# Substitutions in a nanobody against a lumazine-binding protein

Target, a lumazine-binding protein from Pseudomonadota (possibly a single domain): MSGTHNDPRFAAVIGVLGRYFDGLYLSDTAILREVFHPKAHYATATEGELLELDMERYFPIVDKRPSPASRGEARADRIVSIEFAGPVTALAKVQCAIGEKAFTDFLSLIFVDGRWQIIAKVFHYDIQQQG

Starting nanobody: EVQLQASGGGLVQPGGSLRLSCAASGITVSKYIMSWYRQAPGKQREVVATILTNGFTYYQDSVEGRFTISRDMAKNTVYLQMNSLKPEDTAVYFCNAVDPKNGEEFYWGQGTQVTVSS

Folding the sequences together gives this model.
């Protein structure tokens, strides 16, 4: 984990990212609703076309799939970096795995309503190779 | 009143080990995001290790594999085991607690000096 640090805001963002990882690992949208802003966007072009969702479209996808936890998958969560722009804006690069897909997420976070919240999830995934 | 009392610093030679302790009162360490930060002279304070409420840990790249954060629920204490110490680990180390639900609620302990020098 690397990036520009100072005082307690760094630990607060790590906490939000940890809940984000928990929400994905458990496929638990109650947890994800804790860390995503209601107006957040989800976007990827990994498969060649833009897929863009608001939270009302994204969360049902999570609810419908079997969780990594139910499949007994090992956690592969990693925080690569956290960078701040002023007191209320952060960018986190993180990694995790769901099934055979290895995700790299660029998460934009804002501090509003007394807490850090993800306002954008833009990502790419690779298919994991057996090593 | 919330208090975080950091201790265990000292002078060690390169390659040595130290264990820092952060005894908490007024909060329960398992309900807070607990971290160790350090600040070297002339540098910004930086996070070194964090343990989340669910027990998962995250480390700064420069210390991963050498430092271990842990907690003892019975003693309400957080530890930082520092192995294979290097001169660049020289800093004042601070314990920190952040409310996972309220990013504006946080607490700092006093620093404890760690000096790695031959």
């Amino acid at each position: 984990m690397s990036g520009t640090h100072n005082d307690p805001r760094f630990a607060a963002v790590i906490g939000v990212l940890g809940r984000y990882f928990d929400g994905l690992y458990l496929s638990d949208t109650a947890i994800l609703r804790e860390v995503f802003h209601p107006k957040a966007h989800y976007a990827t072009a990994t498969e060649g076309e833009l897929l863009e969702l608001d939270m009302e479209r994204y969360f049902p996808i999570v609810d419908k799939r079997p969780s990594p936890a139910s499949r007994g998958e090992a956690r592969a969560d990693r925080i690569v970096s956290i960078e701040f722009a002023g007191p209320v804006t952060a960018l986190a690069k993180v990694q995790c795995a769901i099934g055979e897909k290895a995700f790299t997420d660029f998460l934009s976070l804002i501090f509003v309503d007394g807490r850090w919240q993800i306002i954008a999830k833009v990502f790419h995934y690779d298919i994991q190779q057996q090593g | 009143e919330v208090q975080l009392q950091a201790s265990g610093g000292g002078l060690v030679q390169p390659g040595g080990s130290l264990r820092l302790s952060c005894a908490a009162s007024g909060i329960t360490v398992s309900k807070y995001i607990m971290s160790w930060y350090r600040q070297a002279p002339g540098k910004q304070r930086e996070v070194v290790a964090t343990i989340l409420t669910n027990g998962f840990t995250y480390y700064q790249d420069s210390v991963e594999g050498r430092f271990t954060i842990s907690r003892d629920m019975a003693k309400n204490t957080v530890y930082l085991q520092m192995n294979s110490l290097k001169p660049e680990d020289t800093a004042v180390y601070f314990c920190n607690a952040v409310d996972p639900k309220n990013g504006e609620e946080f607490y700092w302990g006093q620093g404890t000096q760690v000096t790695v020098s031959s």

The site centered on the target's helical stretch from Arg9 to Asp22. It was flanked by Asp7 and Pro8, by the segment from Arg75 to Ile79, and by the segment from Phe111 to Trp116. The nanobody met it with all three CDRs and several framework residues.

All structures and changes in binding described here were computed, and none was measured. Each design was compared with the parent, the best design up to that point. Numbering is sequential along each chain and follows no antibody scheme.

## 1. Val98Ile

Val98, in the binder's CDR3, rested against target Ala12. With isoleucine there, predicted affinity was higher. Ile98 reached Pro8 and Ala11 as well, so its extra carbon probably filled out a shallow nonpolar patch. Binder Tyr37 moved its backbone hydrogen bond from target Asp7 to Pro8, and binder Trp108 gained one to the backbone of Asn6. This design became the parent.

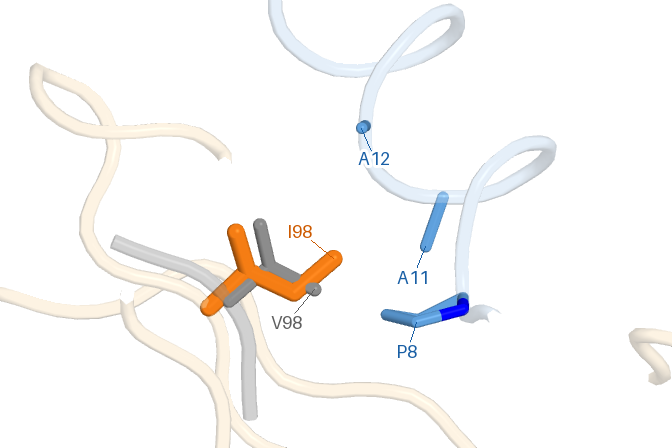
Val98Ile beside target Pro8, Ala11 and Ala12, with the old side chain gray, the new one orange and target residues blue. These views use one predicted model apiece and draw its polar contacts as dashes; some don't hold up in repeat predictions, and the text doesn't count them.

## 2. Glu104Leu

CDR3's Glu104 lay against target Phe111 and Gly114. Leucine was predicted to be very damaging, and the complex could not be modelled reliably. The contacts do not explain this, since leucine would ordinarily suit an aromatic neighbor.

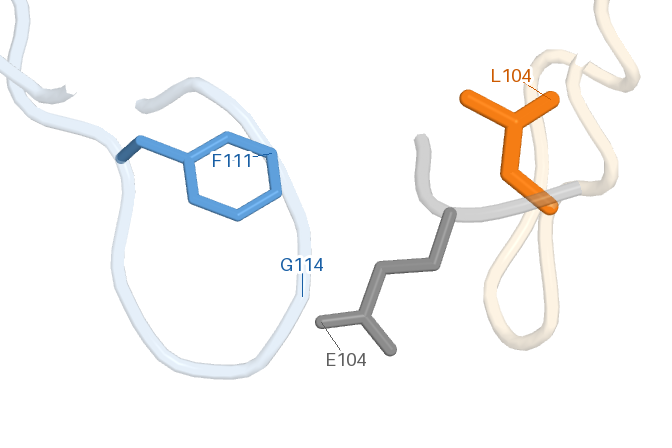
Glu104Leu overlaid on the parent's pose, with target Phe111 and Gly114.

## 3. Asn96Asp

Asn96, at the base of CDR3, touched target Pro8. The substitution was computed to be strongly unfavorable and left the binder's placement uncertain. Aspartate has nearly the same shape, which suggests a cost from burying charge or losing the amide's hydrogen-bond donor.

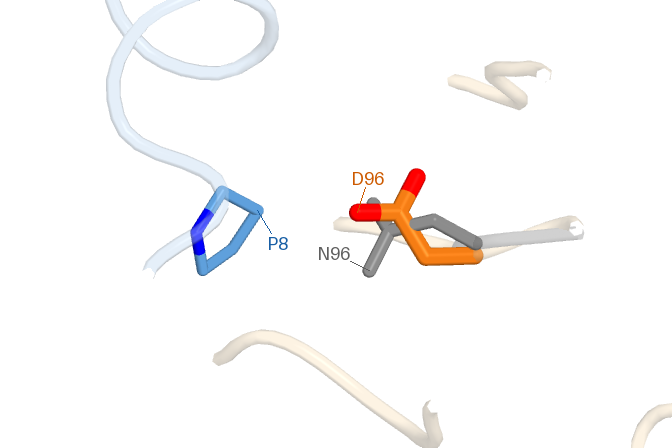
Asn96Asp overlaid on the parent's pose, with target Pro8.

## 4. Asn54His

In CDR2, Asn54 hydrogen-bonded to target Asp22. Predicted affinity was far lower with histidine, and no dependable complex emerged. The rigid ring may have been too bulky to keep that bond.

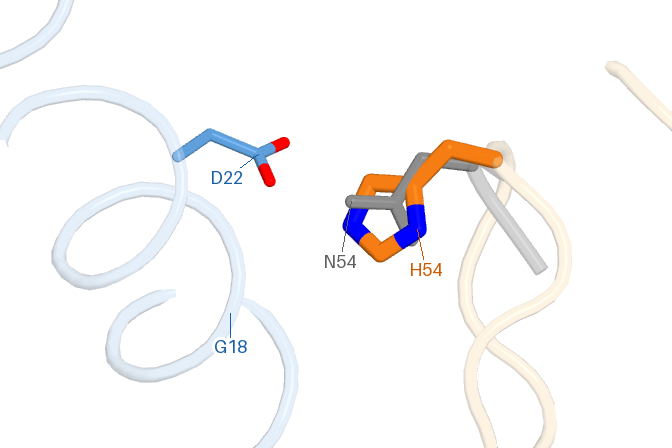
Asn54His overlaid on the parent's pose, with target Gly18 and Asp22.

## 5. Ile33Phe and Asn54Gln

Ile33 in CDR1 grazed target Ala11 and Gly15, while Asn54 bonded to Asp22. Together the substitutions were predicted to be severely damaging, with no trustworthy binding geometry. Both lengthened side chains facing the helix and could have crowded it, but neither was tested alone.

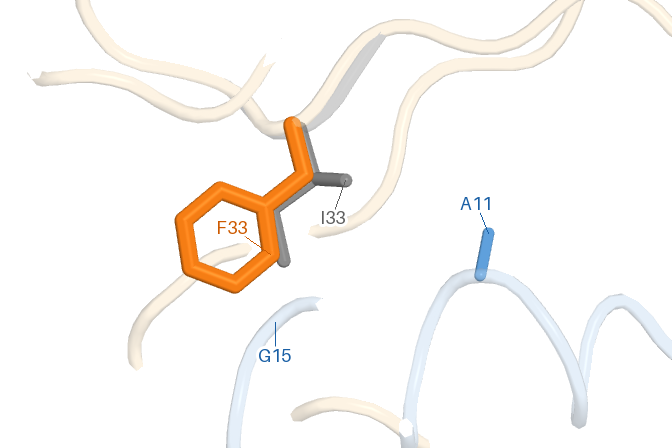
Ile33Phe overlaid on the parent's pose, with target Ala11 and Gly15.

## 6. Asn54Ser and Glu104Leu

This design changed the binder's link to target Asp22 and its contact with Phe111 and Gly114. The pair was computed to be highly unfavorable, and the docking was unreliable. Glu104Leu had done the same alone, so little could be learned about the serine.

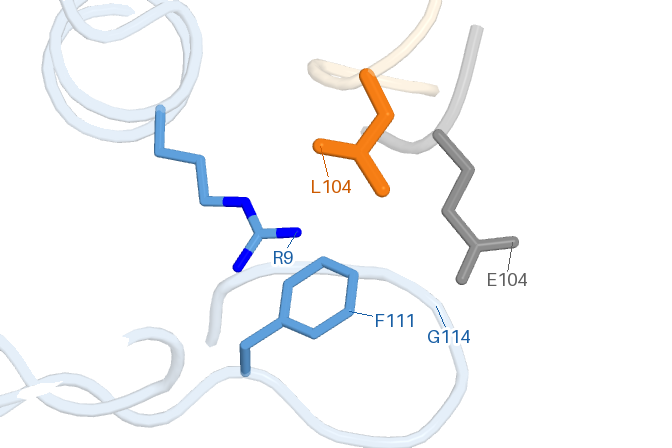
Glu104Leu with target Arg9, Phe111 and Gly114.

## 7. Tyr58Arg

CDR2's Tyr58 covered target Ile14 and Ile79. Arginine gave much lower predicted affinity and no well-defined complex. A flexible, charged side chain was probably a poor replacement for a ring on two hydrophobic residues.

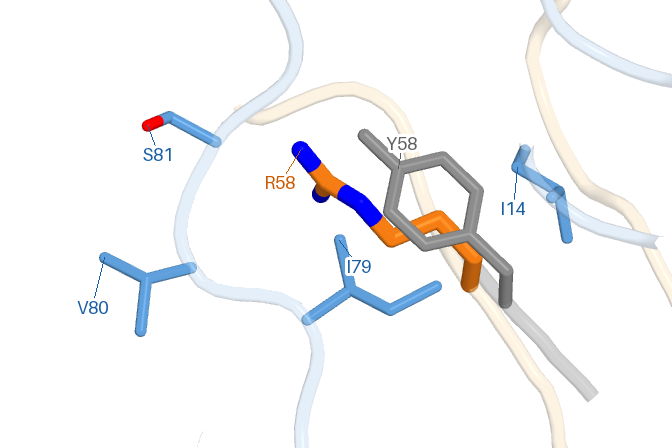
Tyr58Arg with target Ile14, Ile79, Val80 and Ser81.

## 8. Tyr58Glu

The same tyrosine over target Ile14 and Ile79 was given a negative charge. This was predicted to be very damaging, and the binder could not be placed with confidence. With both charges faring poorly, the likely common cause was loss of the ring's nonpolar cover.

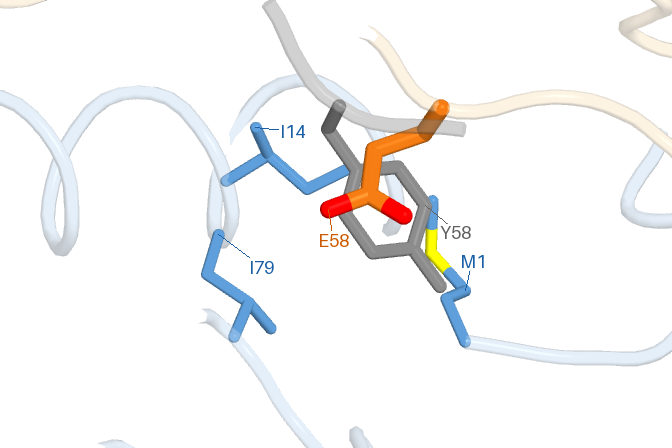
Tyr58Glu with target Met1, Ile14 and Ile79.

## 9. Ser35Tyr and Phe106Ser

Ser35 in CDR1 only brushed target Ala11, and Phe106 in CDR3 sat against Pro8. Predicted affinity fell steeply, and the modelled arrangement was doubtful. Tyrosine may have crowded the helix, or serine may have uncovered the proline; the pair could not distinguish these explanations.

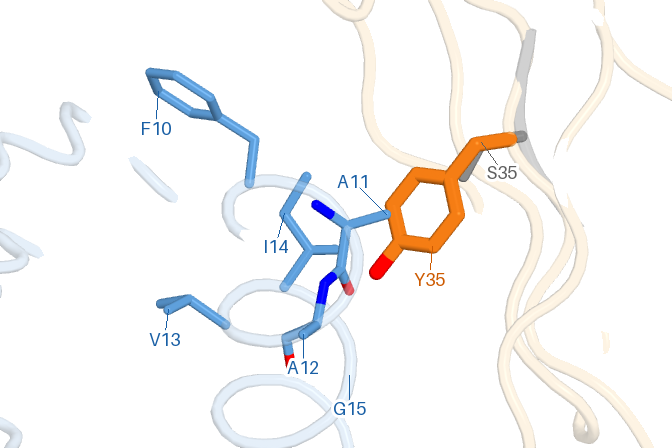
Ser35Tyr overlaid on the parent's pose, with target residues Phe10 through Gly15.

## 10. Asn54Ser and Phe56Trp

Asn54 held the hydrogen bond to target Asp22, and nearby Phe56 in CDR2 made only marginal contact with Ile79. The combination was computed to be favorable. Trp56 settled against Phe21 and Ile79, Ser54 kept just a light contact with Asp22, and framework Val47 gained contact with Ile14. The larger ring plausibly added enough hydrophobic burial to outweigh the lost bond, although neither substitution was isolated. Both were carried into the new parent.

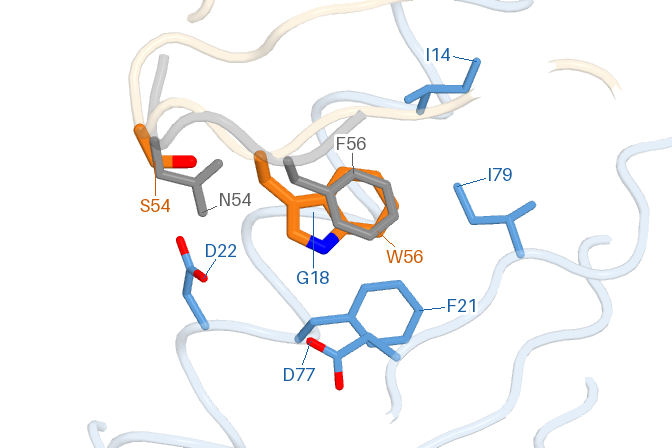
Phe56Trp and Asn54Ser with target Ile14, Gly18, Phe21, Asp22, Asp77 and Ile79.

## 11. Trp56Met and Glu104Ser

Binder Trp56 lay on target Phe21 and Ile79, and Glu104 on Phe111 and Gly114. Replacing both was predicted to be severely damaging and gave no credible complex. Each new side chain was smaller, so contact may have thinned at two separate parts of the site.

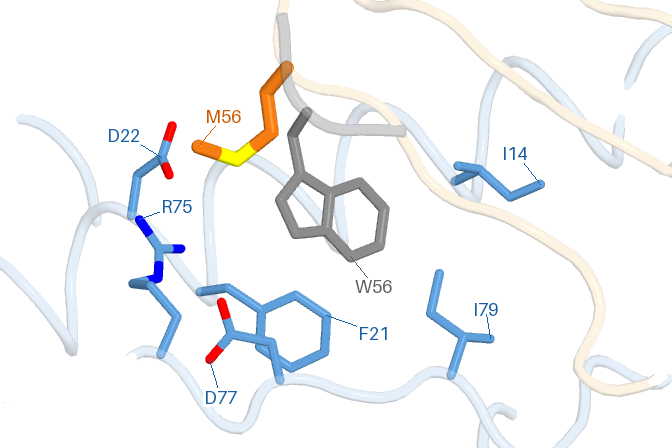
Trp56Met with target Ile14, Phe21, Asp22, Arg75, Asp77 and Ile79.

## 12. Ser35Val and Trp56Asp

Ser35 was barely in reach of target Ala11, whereas Trp56 leaned on Phe21 and Ile79. Predicted affinity was far lower, and the binding mode was unresolved. Aspartate would bring charge to a hydrophobic patch close to target Asp77, a plausible penalty, though valine may also have contributed.

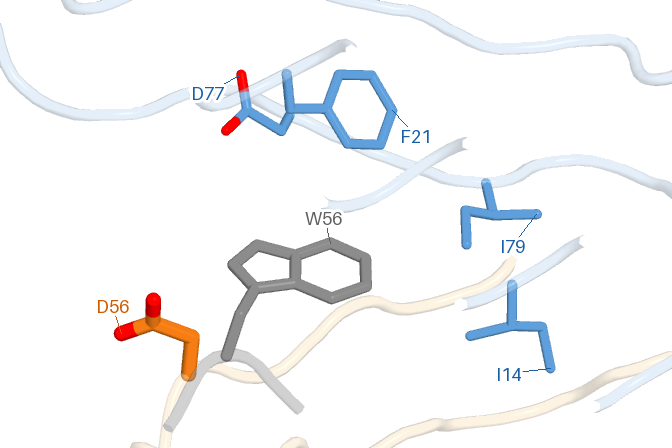
Trp56Asp with target Ile14, Phe21, Asp77 and Ile79.

## 13. Phe106Arg

In this parent, Phe106 touched target Ser2 and Pro8. Arginine was computed to be strongly unfavorable, with no reliable placement of the binder. Aromatic rings stack well on proline, and a charged chain probably could not reproduce that fit.

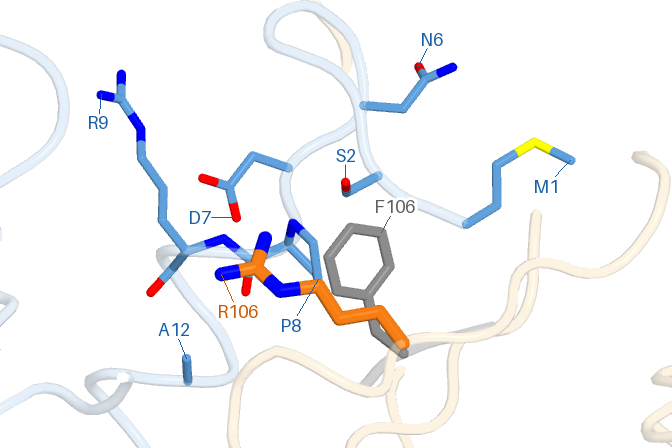
Phe106Arg overlaid on the parent's pose, with target Ser2, Asp7, Pro8 and Arg9 among the residues shown.

## 14. Trp56Met and Ile98Tyr

Trp56 contacted target Phe21 and Ile79, while Ile98 spanned Pro8, Ala11 and Ala12. The two substitutions were predicted to be very damaging. The binder shifted, leaving Met56 only skimming Arg75 and Asp77. Tyr98 kept the alanines but lost Pro8, and binder Tyr37 lost its contacts with Pro8 and Ala11, including its hydrogen bond. The bulky tyrosine may have displaced the binder, or methionine may have failed to anchor it.

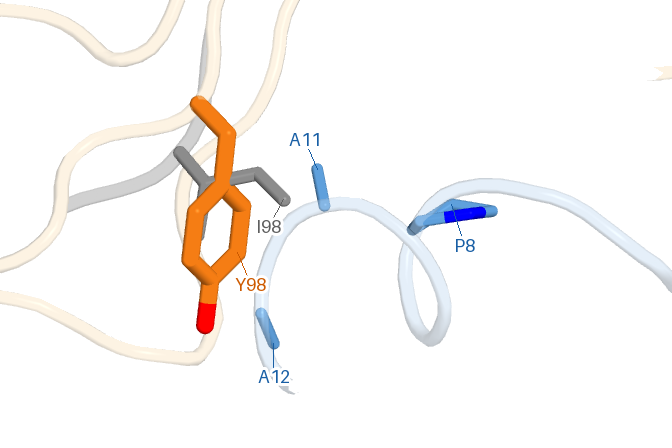
Ile98Tyr with target Pro8, Ala11 and Ala12.

## 15. Gly103Gln

Gly103 in CDR3 formed a backbone-to-backbone hydrogen bond with target Gly114. Glutamine was predicted to be advantageous. It kept that bond, lay along Phe111 and Arg115, and added a hydrogen bond to the backbone of Trp116. A long side chain with a polar tip apparently used surface that glycine had left empty.

Elsewhere, Ser54 bonded to target Asp22, and Trp56 traded Ile79 for contact with Gly18 and a hydrogen bond to Asp77. Binder Val47 lost contact with Phe10, and Glu104 with Gly114. This design became the parent.

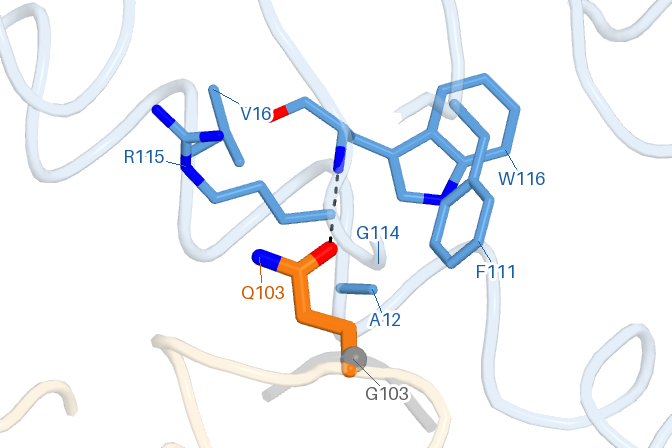
Gly103Gln with target Ala12, Val16, Phe111, Gly114, Arg115 and Trp116.

## 16. Phe106Tyr

Binder Phe106 rested on target Pro8. Tyrosine was predicted to be tolerated, with essentially no change. It kept the proline contact, suggesting that the ring mattered and the hydroxyl added little. The parent was retained.

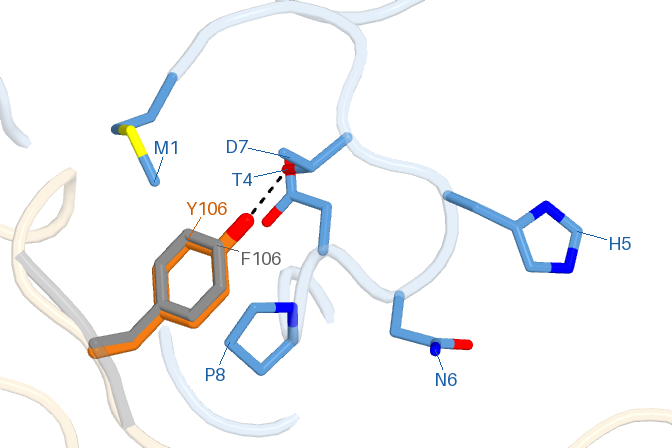
Phe106Tyr with target Met1 and residues Thr4 through Pro8.

## The resulting nanobody

Design 15 was the best overall, carrying Val98Ile, Asn54Ser, Phe56Trp and Gly103Gln. Its predicted affinity was much higher than the starting nanobody's, and its interface was modelled with confidence.

Final sequence: EVQLQASGGGLVQPGGSLRLSCAASGITVSKYIMSWYRQAPGKQREVVATILTSGWTYYQDSVEGRFTISRDMAKNTVYLQMNSLKPEDTAVYFCNAIDPKNQEEFYWGQGTQVTVSS

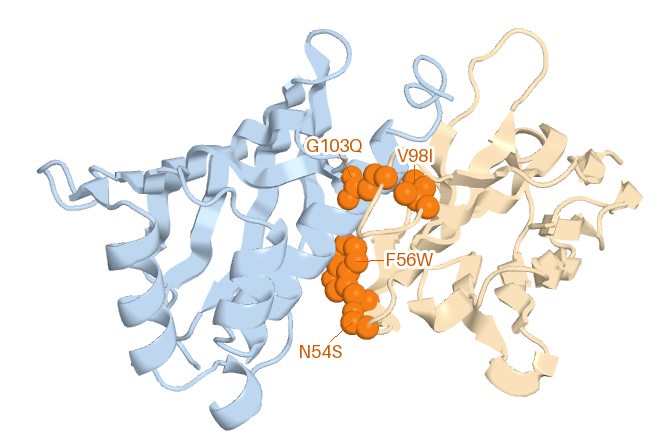
The final complex, with the target pale blue, the binder pale orange and side chains that differ from the start as orange spheres.

## What the predictions favor against this target

The predictions favored nonpolar cover along the target's helix and its flanks. That meant isoleucine at binder position 98 over Pro8, Ala11 and Ala12, phenylalanine or tyrosine at 106 on Pro8, and tyrosine at 58 over Ile14 and Ile79. Tryptophan at 56, against Gly18 and Phe21, was favored when paired with serine at 54.

Polar groups suited positions with a partner in reach: Ser54 for target Asp22, the Trp56 ring nitrogen presumably for Asp77, and Gln103 for the backbone of Gly114 and Trp116. Glu104, beside target Phe111, was best kept, for reasons that remained unclear. Framework Tyr37 hydrogen-bonded to the backbone of target Ala11, and Asp61 formed a salt bridge with Arg78, but neither was varied.

The predictions argued against new charges at binder positions 58, 96 and 106, histidine at 54 and leucine at 104. Larger residues at 33 and 35, tyrosine at 98 and smaller residues at 56 were also suspect, though those appeared only in paired substitutions.